A binder for the DUF4325 domain-containing protein from Capnocytophaga has to cover a chemically mixed surface. The site is mostly helical, with aromatic rings and aliphatic side chains lying among polar and charged groups, so the problem is to bury the greasy parts without stranding the polar ones.

Target sequence: METLGTPIRKREVYDYMSETTNEIHLLLKDILQHDKAITYEDGEKVYVLISQALTKEKKVILDFQGITIVIPAFLHASVGELYKDFDGDFLNNHLILKNIEGTNKVLLDMVIKYTKQYIADPEAFERAIKSTF

The starting binder was a helical miniprotein of 71 residues: MTKEEFIRIVVKILKRSDMSKEEKQVILYMFGLNYNEKVGELLDRLMYDDKPLTPERIEEIVDEVIKALEQ

Predicted complex (target, then binder):
Amino acid sequence: METLGTPIRKREVYDYMSETTNEIHLLLKDILQHDKAITYEDGEKVYVLISQALTKEKKVILDFQGITIVIPAFLHASVGELYKDFDGDFLNNHLILKNIEGTNKVLLDMVIKYTKQYIADPEAFERAIKSTF
Amino acid sequence: MTKEEFIRIVVKILKRSDMSKEEKQVILYMFGLNYNEKVGELLDRLMYDDKPLTPERIEEIVDEVIKALEQ
């Protein structure tokens, strides 16, 4: 397996099978044609690509490599909105977010958290914000 | 919800000592969207920077929100 000649490594065979059967890799920089994940409009474009693959039950890797700016409006449109159309457990198993770190990862996690709360009960979300103050 | 109520809530969120700036940004964005889409987007943009939320910065943000609501 390691070589055939030099046998193929077990890792390389596994990676090949994953790529050909049920997985799609979406590089944001290529999709956006720039390095800034800012607008709701760009987020909607990414949402469409993700949702099309997820509807076919493929795993999606959304890759932030090379993205220099990430803003909540983009994250809400591209990732947050998926929670309206897909079950959270399904998303946990089929949507993989790569190369997002630091402050941008914090923003993403919070967008997902509050979007899920809002989807579950918009009026409760509004009341919670109002009653805290 | 009235304009005055909205502004009051925005000010209170900005002044919370138990929230990170990132959490405030997300909450203000989502809360603002439900009231006025352009104001939600404005709050998102105003909160995107490395500047701490000093009392002076909070006043600047609130002034921008008030201006946007008066248009």

All structures and binding effects described here were computed, and none was measured. A script chose each mutation and applied it to the current lead, the best binder up to that point.

The first design, Met30Phe in the binder's second helix, had plainly higher predicted affinity than the start. Methionine had rested against the target's Tyr114, Thr115 and Phe125. Phenylalanine kept those neighbors and also reached His76, Val111 and Tyr118, although binder Glu23 lost its packing against target Tyr114. A broad, rigid ring probably filled this aromatic-lined pocket better than a flexible chain did, and the design became the current lead.

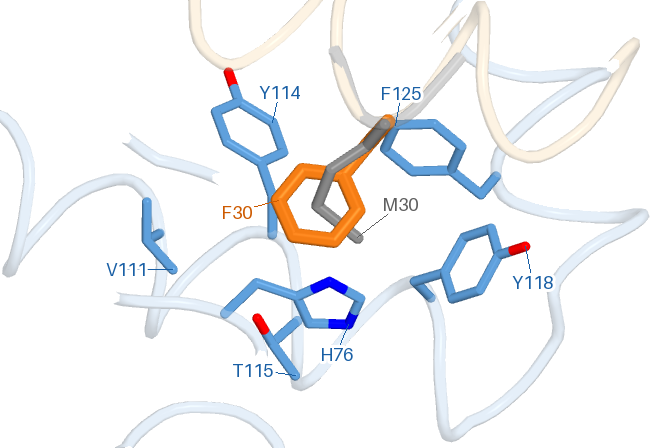
Met30Phe, with the old side chain in gray, the new one in orange and the target's His76, Val111, Tyr114, Thr115, Tyr118 and Phe125 in blue. Dashes in these pictures mark polar contacts in a single prediction; the text follows the consensus of the predictions, so the two can differ.

Leu33Tyr, about a turn along the same helix, raised predicted affinity again. Leucine had only grazed the target's His76 and Tyr118, whereas tyrosine lay against both and met Tyr40 with packing and a hydrogen bond. Binder Phe30 gave up its contact with Tyr118, but a longer aromatic with a polar tip seemed to suit this part of the site. The mutation was carried forward.

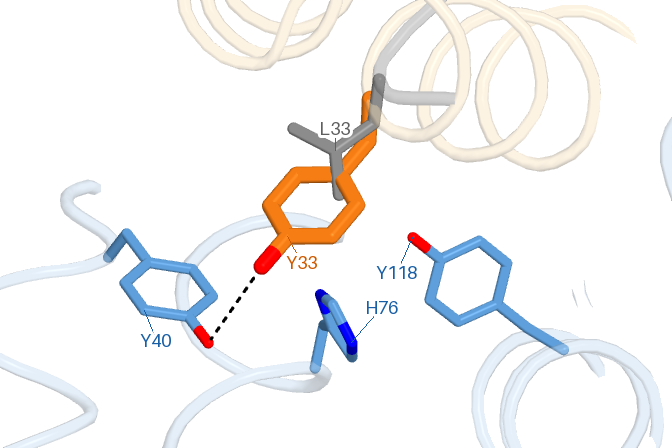
Leu33Tyr beside the target's Tyr40, His76 and Tyr118.

With Glu41Asp in the third helix, predicted affinity was lower, and the mutation was dropped. Glutamate had brushed the target's Tyr40 and Ala73, while the shorter aspartate brushed only Ala73. Binder Tyr33 also lost its hydrogen bond and packing with Tyr40, which suggests that the longer side chain had helped support that pairing.

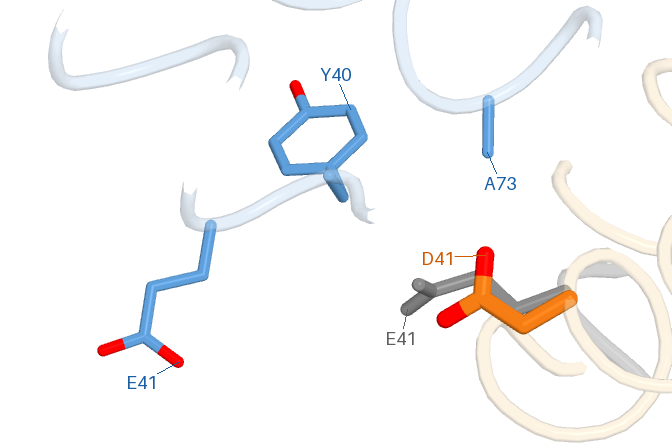
Glu41Asp on the binder, with the target's Tyr40, Ala73 and its own Glu41.

Phe30Asn gave far lower predicted affinity. The ring had sat among the target's His76, Val111, Tyr114, Thr115 and Phe125, but with asparagine the binder could not be placed reliably, so its new contacts were unknown. A small polar amide was presumably a poor substitute in largely nonpolar surroundings.

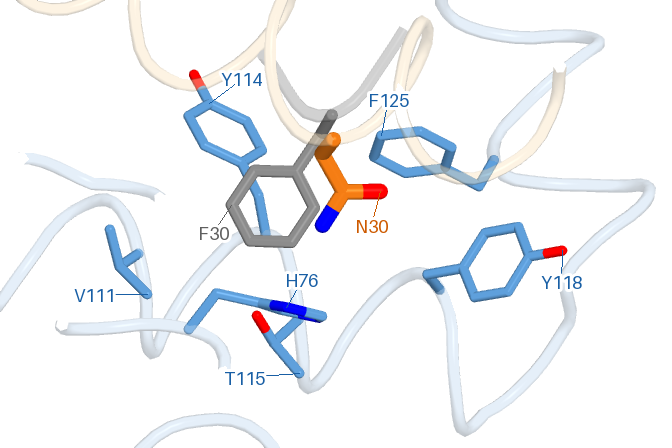
Phe30Asn among the target's His76, Val111, Tyr114, Thr115, Tyr118 and Phe125.

Arg16Asn, in the loop after the first helix, left predicted affinity essentially unchanged. Both side chains leaned on the target's Phe133, so that contact apparently needed neither arginine's length nor its charge. The current lead kept arginine.

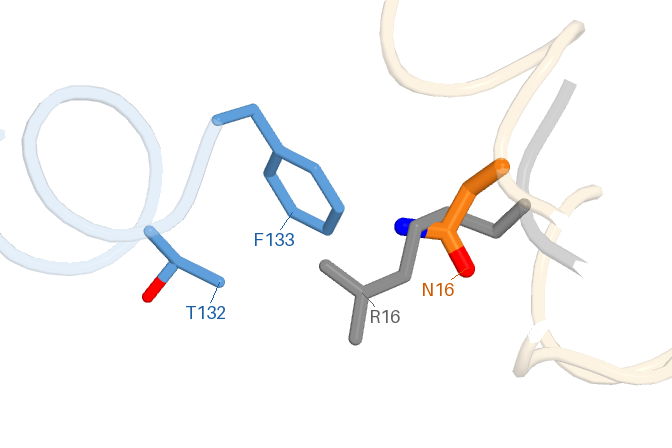
Arg16Asn near the target's Thr132 and Phe133.

Predicted affinity was much lower for Phe30Ala. In place of the ring's extensive packing, alanine made only glancing contact with the target's Tyr114 and Phe125, and binder Asn34 lost a hydrogen bond to target Glu126. Since alanine is nonpolar too, the pocket seemed to require bulk as well as hydrophobicity.

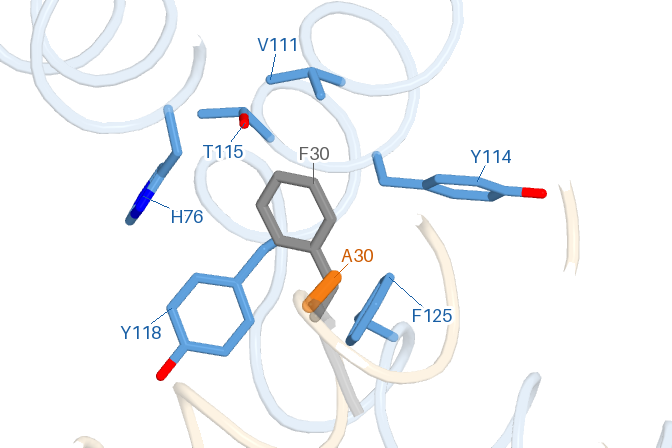
Phe30Ala with the target's His76, Val111, Tyr114, Thr115, Tyr118 and Phe125.

Ile13Thr in the first helix also lowered predicted affinity sharply. Isoleucine had pressed against the target's Phe133, whereas the smaller, more polar threonine held no lasting contact. The salt bridge from binder Glu5 to target Lys130 disappeared, though binder Glu23 gained a hydrogen bond to target Tyr114. Losing the nonpolar cover for Phe133 may have loosened this end of the interface.

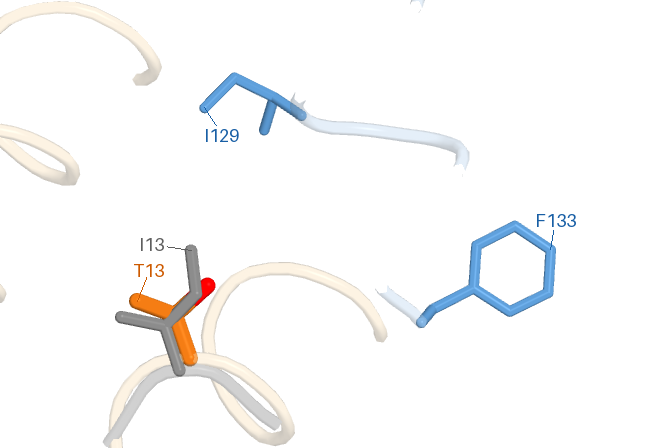
Ile13Thr next to the target's Ile129 and Phe133.

The design carrying Phe31Asn, in the second helix, had far lower predicted affinity. Asparagine still touched the target's Ile129, as phenylalanine had, and binder Val26 gained contact with target Leu107. However, the binder lost the Glu5 salt bridge, Lys12's hydrogen bond to the backbone of target Phe133, and Met19's packing on that same residue. The ring may have been bracing the first helix and its loop against the target.

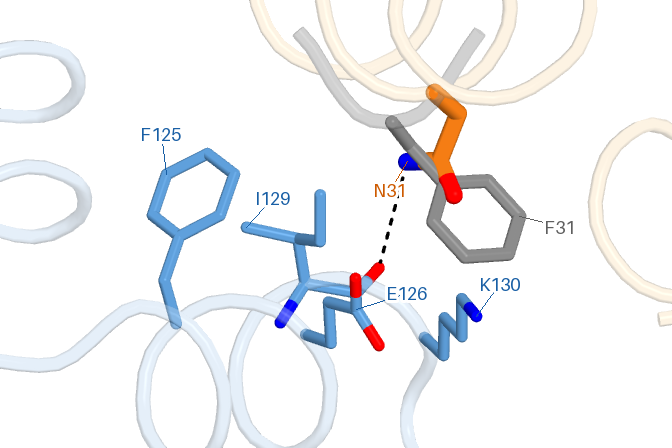
Phe31Asn with the target's Phe125, Glu126, Ile129 and Lys130.

Glu37Gln, in the third helix, brought plainly higher predicted affinity. Glutamate had made no persistent contact, while glutamine lightly touched the target's Tyr40, and binder Glu41 now packed against that ring too. Removing a negative charge near the target's acidic Glu41 and Asp42 may have helped, though such modest contact changes did not establish the cause. This design became the current lead.

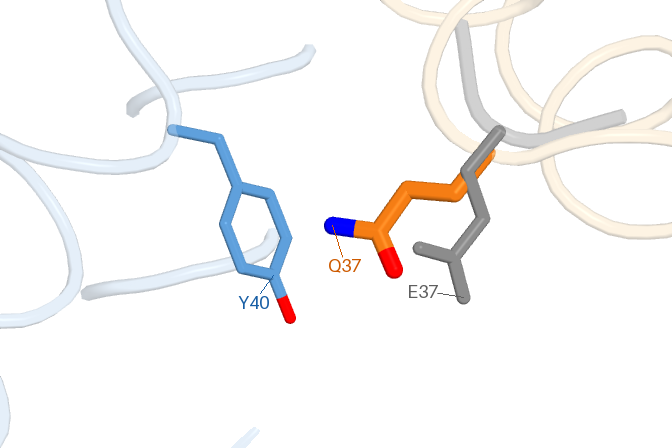
Glu37Gln beside the target's Tyr40.

Arg16Ser made no appreciable difference to predicted affinity and was not kept. Serine scarcely reached the target's Phe133, on which arginine had rested. Together with the asparagine result, this suggested that the loop position contributed little.

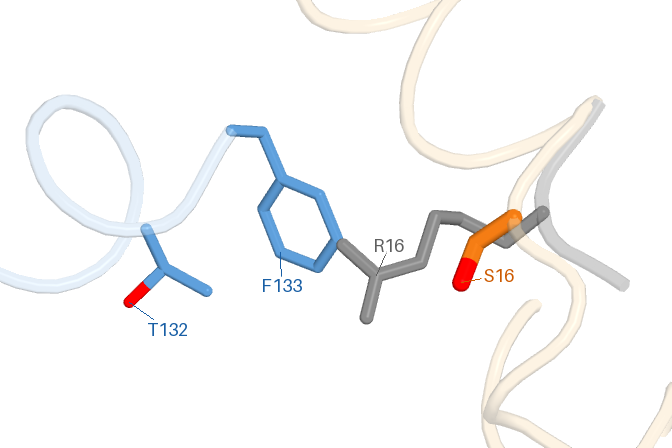
Arg16Ser near the target's Thr132 and Phe133.

For Tyr29His, in the second helix, predicted affinity was far lower. Histidine preserved tyrosine's packing on the target's Pro72, Ala73 and His76, and even the hydrogen bond to His76, so the local contacts did not explain the drop. Elsewhere, binder Tyr33 lost its hydrogen bond to target Tyr40 and its packing on Tyr118, and the Glu5 salt bridge broke. The smaller, more polar ring may have seated the binder differently.

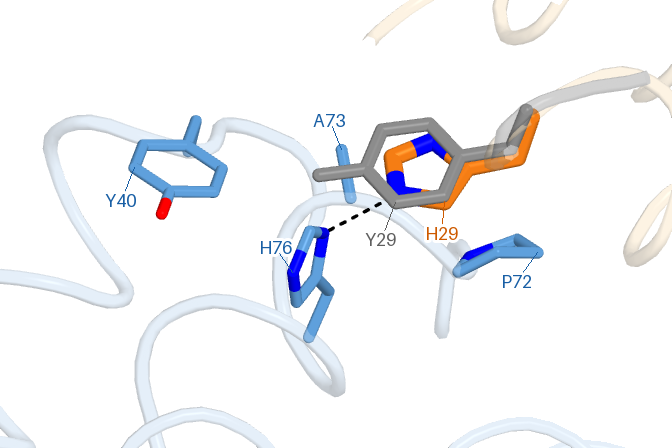
Tyr29His with the target's Tyr40, Pro72, Ala73 and His76.

Val26Ile left predicted affinity about where it was. Both residues packed against the target's Met110 and Tyr114, but isoleucine traded Val111 for Leu107, which binder Glu22 stopped touching. The extra carbon appeared to redistribute contacts on this nonpolar patch without improving the fit, and valine stayed.

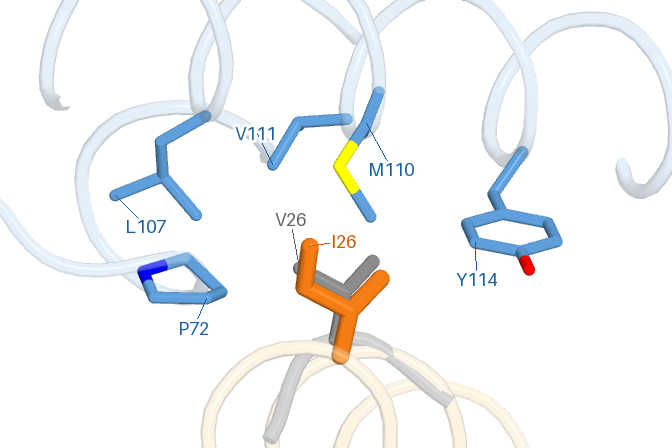
Val26Ile among the target's Pro72, Leu107, Met110, Val111 and Tyr114.

Predicted affinity was similarly unmoved by Arg57Val in the fourth helix. Neither side chain maintained contact with the target, which probably explains why so large a chemical change mattered so little. It was not adopted.

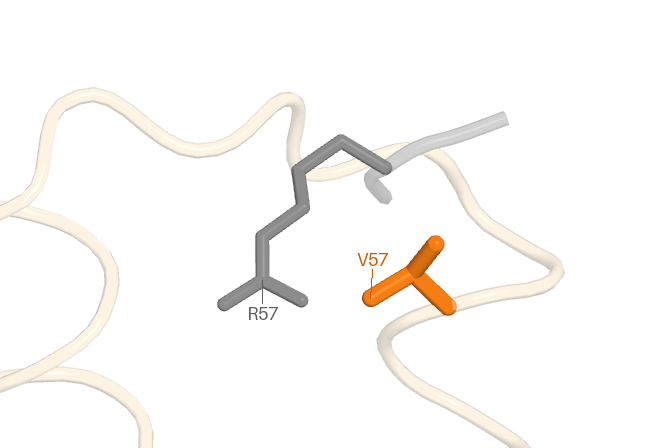
Arg57Val, with the old binder laid onto the new pose and no target residue close enough to draw.

Asp44Phe, in the third helix, produced much lower predicted affinity. Aspartate had nestled against the target's Ile71, Pro72 and Ala73 and hydrogen-bonded to the Ala73 backbone. Phenylalanine kept only the Ile71 and Pro72 contacts, and its side chain could not replace that bond. The binder also lost packing from Glu22 to target Leu107 and from Gln25 to target Pro72, along with the Tyr33 hydrogen bond. Despite its greasy neighbors, this spot seemed to need a polar partner.

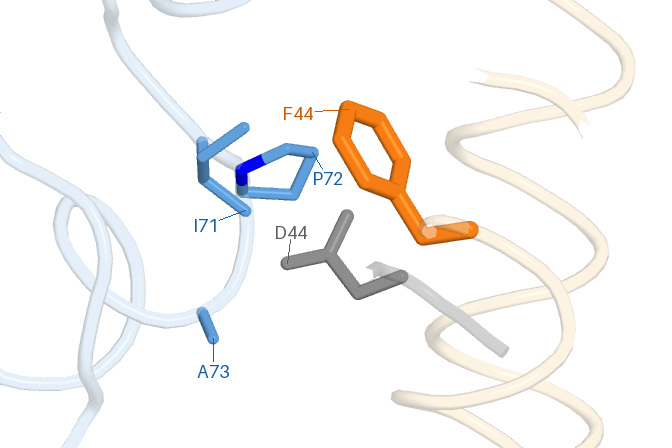
Asp44Phe against the target's Ile71, Pro72 and Ala73.

With Gln25Met in the second helix, predicted affinity held level. Methionine retained glutamine's contact with the target's Pro72 and added Ile71, but the extra nonpolar contact apparently counted for little. The current lead was unchanged.

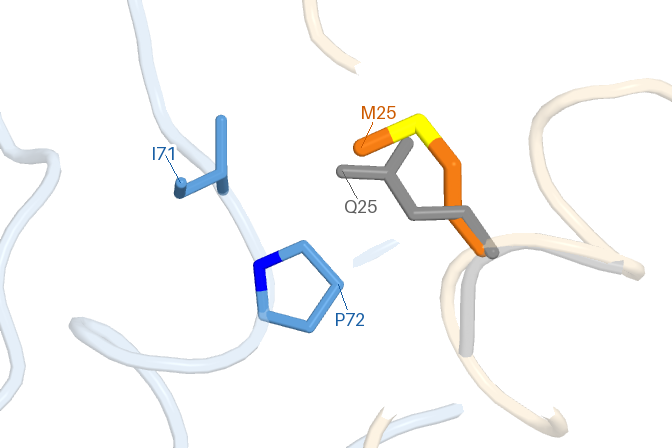
Gln25Met beside the target's Ile71 and Pro72.

Lys12Arg, in the first helix, was neutral for predicted affinity and was set aside. Arginine kept the hydrogen bond to the backbone of the target's Phe133 but lost lysine's packing on that residue. Either long, positively charged donor seemed able to serve here.

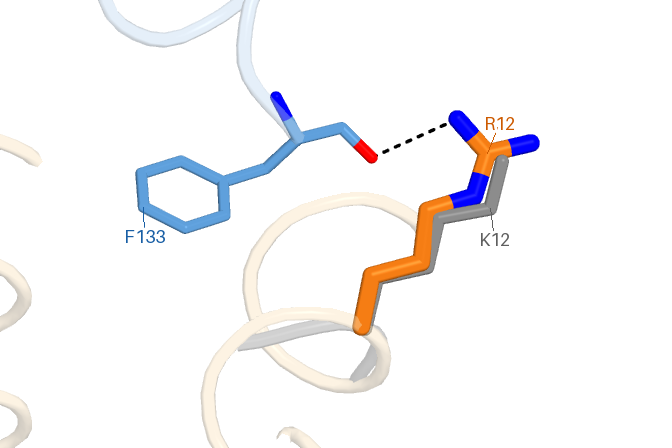
Lys12Arg next to the target's Phe133.

Arg8Lys, a turn earlier, gave about the same predicted affinity as the current lead and was not retained. Arginine had merely skimmed the target's Phe133, and lysine made no steady contact, so there was probably little to lose.

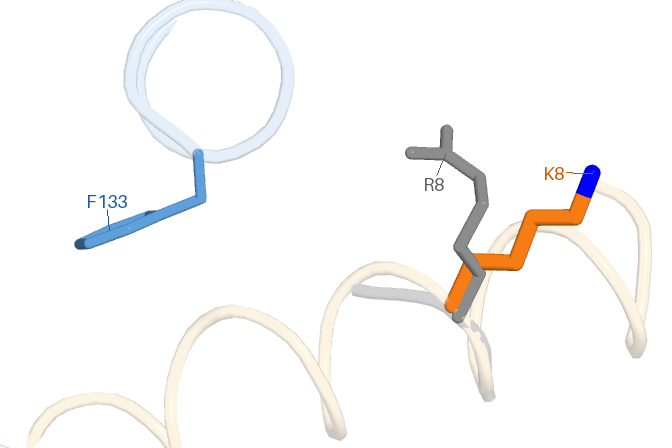
Arg8Lys near the target's Phe133.

Predicted affinity hardly moved with Asn34Trp in the second helix. Asparagine had hydrogen-bonded to the target's Tyr118 and Glu126 and packed on Tyr118. Tryptophan gave up those bonds but spread across Tyr118, Pro122 and Glu126. The added packing may have offset the lost polar contacts, and asparagine remained.

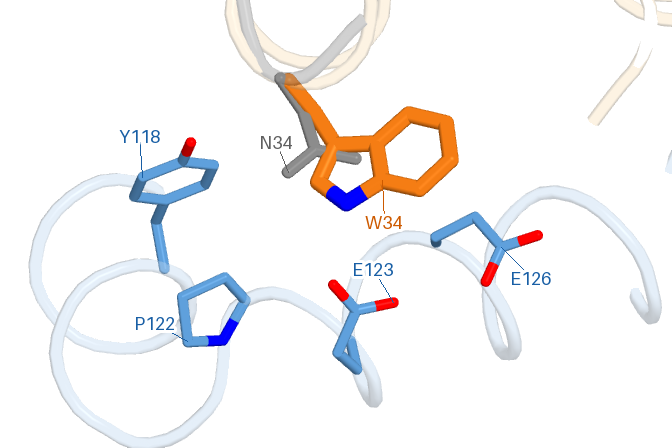
Asn34Trp with the target's Tyr118, Pro122, Glu123 and Glu126.

Asp44Leu resulted in far lower predicted affinity. Leucine touched the target's Pro72 and Ala73 but lost Ile71 and the backbone hydrogen bond. Binder Gln25 left target Pro72, and binder Tyr33 parted from target Tyr40. Leucine is closer to aspartate in shape than phenylalanine is, so the shared loss of the hydrogen bond looked a likelier cause than bulk alone.

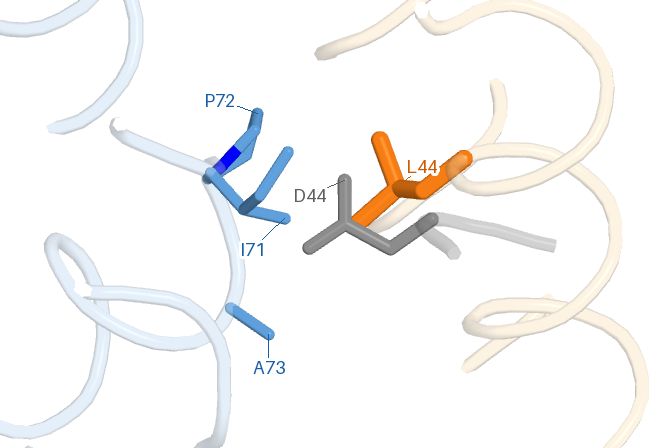
Asp44Leu against the target's Ile71, Pro72 and Ala73.

The best design overall combined Met30Phe, Leu33Tyr and Glu37Gln. Its predicted affinity was far higher than that of the start, and its interface was modelled with confidence.

Final sequence: MTKEEFIRIVVKILKRSDMSKEEKQVILYFFGYNYNQKVGELLDRLMYDDKPLTPERIEEIVDEVIKALEQ

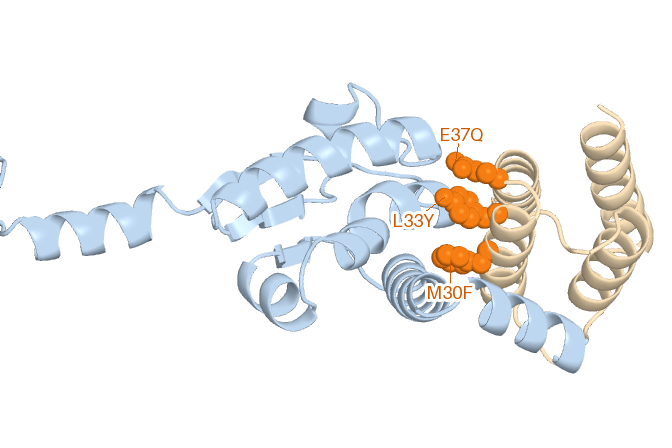
The final complex, with the target in pale blue, the binder in pale orange and the side chains that differ from the start as orange spheres.

The predictions favored an aromatic face on the binder's second helix. That meant phenylalanine at 30 to fill the pocket around the target's Tyr114 and Phe125, tyrosine at 29 over its Pro72 and His76, tyrosine at 33 reaching its Tyr40, and phenylalanine at 31 against its Ile129. On either side, they favored nonpolar Ile13 against the target's Phe133 and Asp44 bonded to the backbone of its Ala73. Near the target's Tyr40, neutral glutamine was preferred to glutamate at binder position 37, and glutamate to the shorter aspartate at 41.

Binder positions 8, 12, 16, 25, 26, 34 and 57 tolerated the substitutions tried without a predicted gain. The changes to avoid, by these predictions, were smaller or more polar side chains at 13, 29, 30 and 31, and nonpolar ones at 44, where the target's backbone appeared to need a hydrogen-bond partner.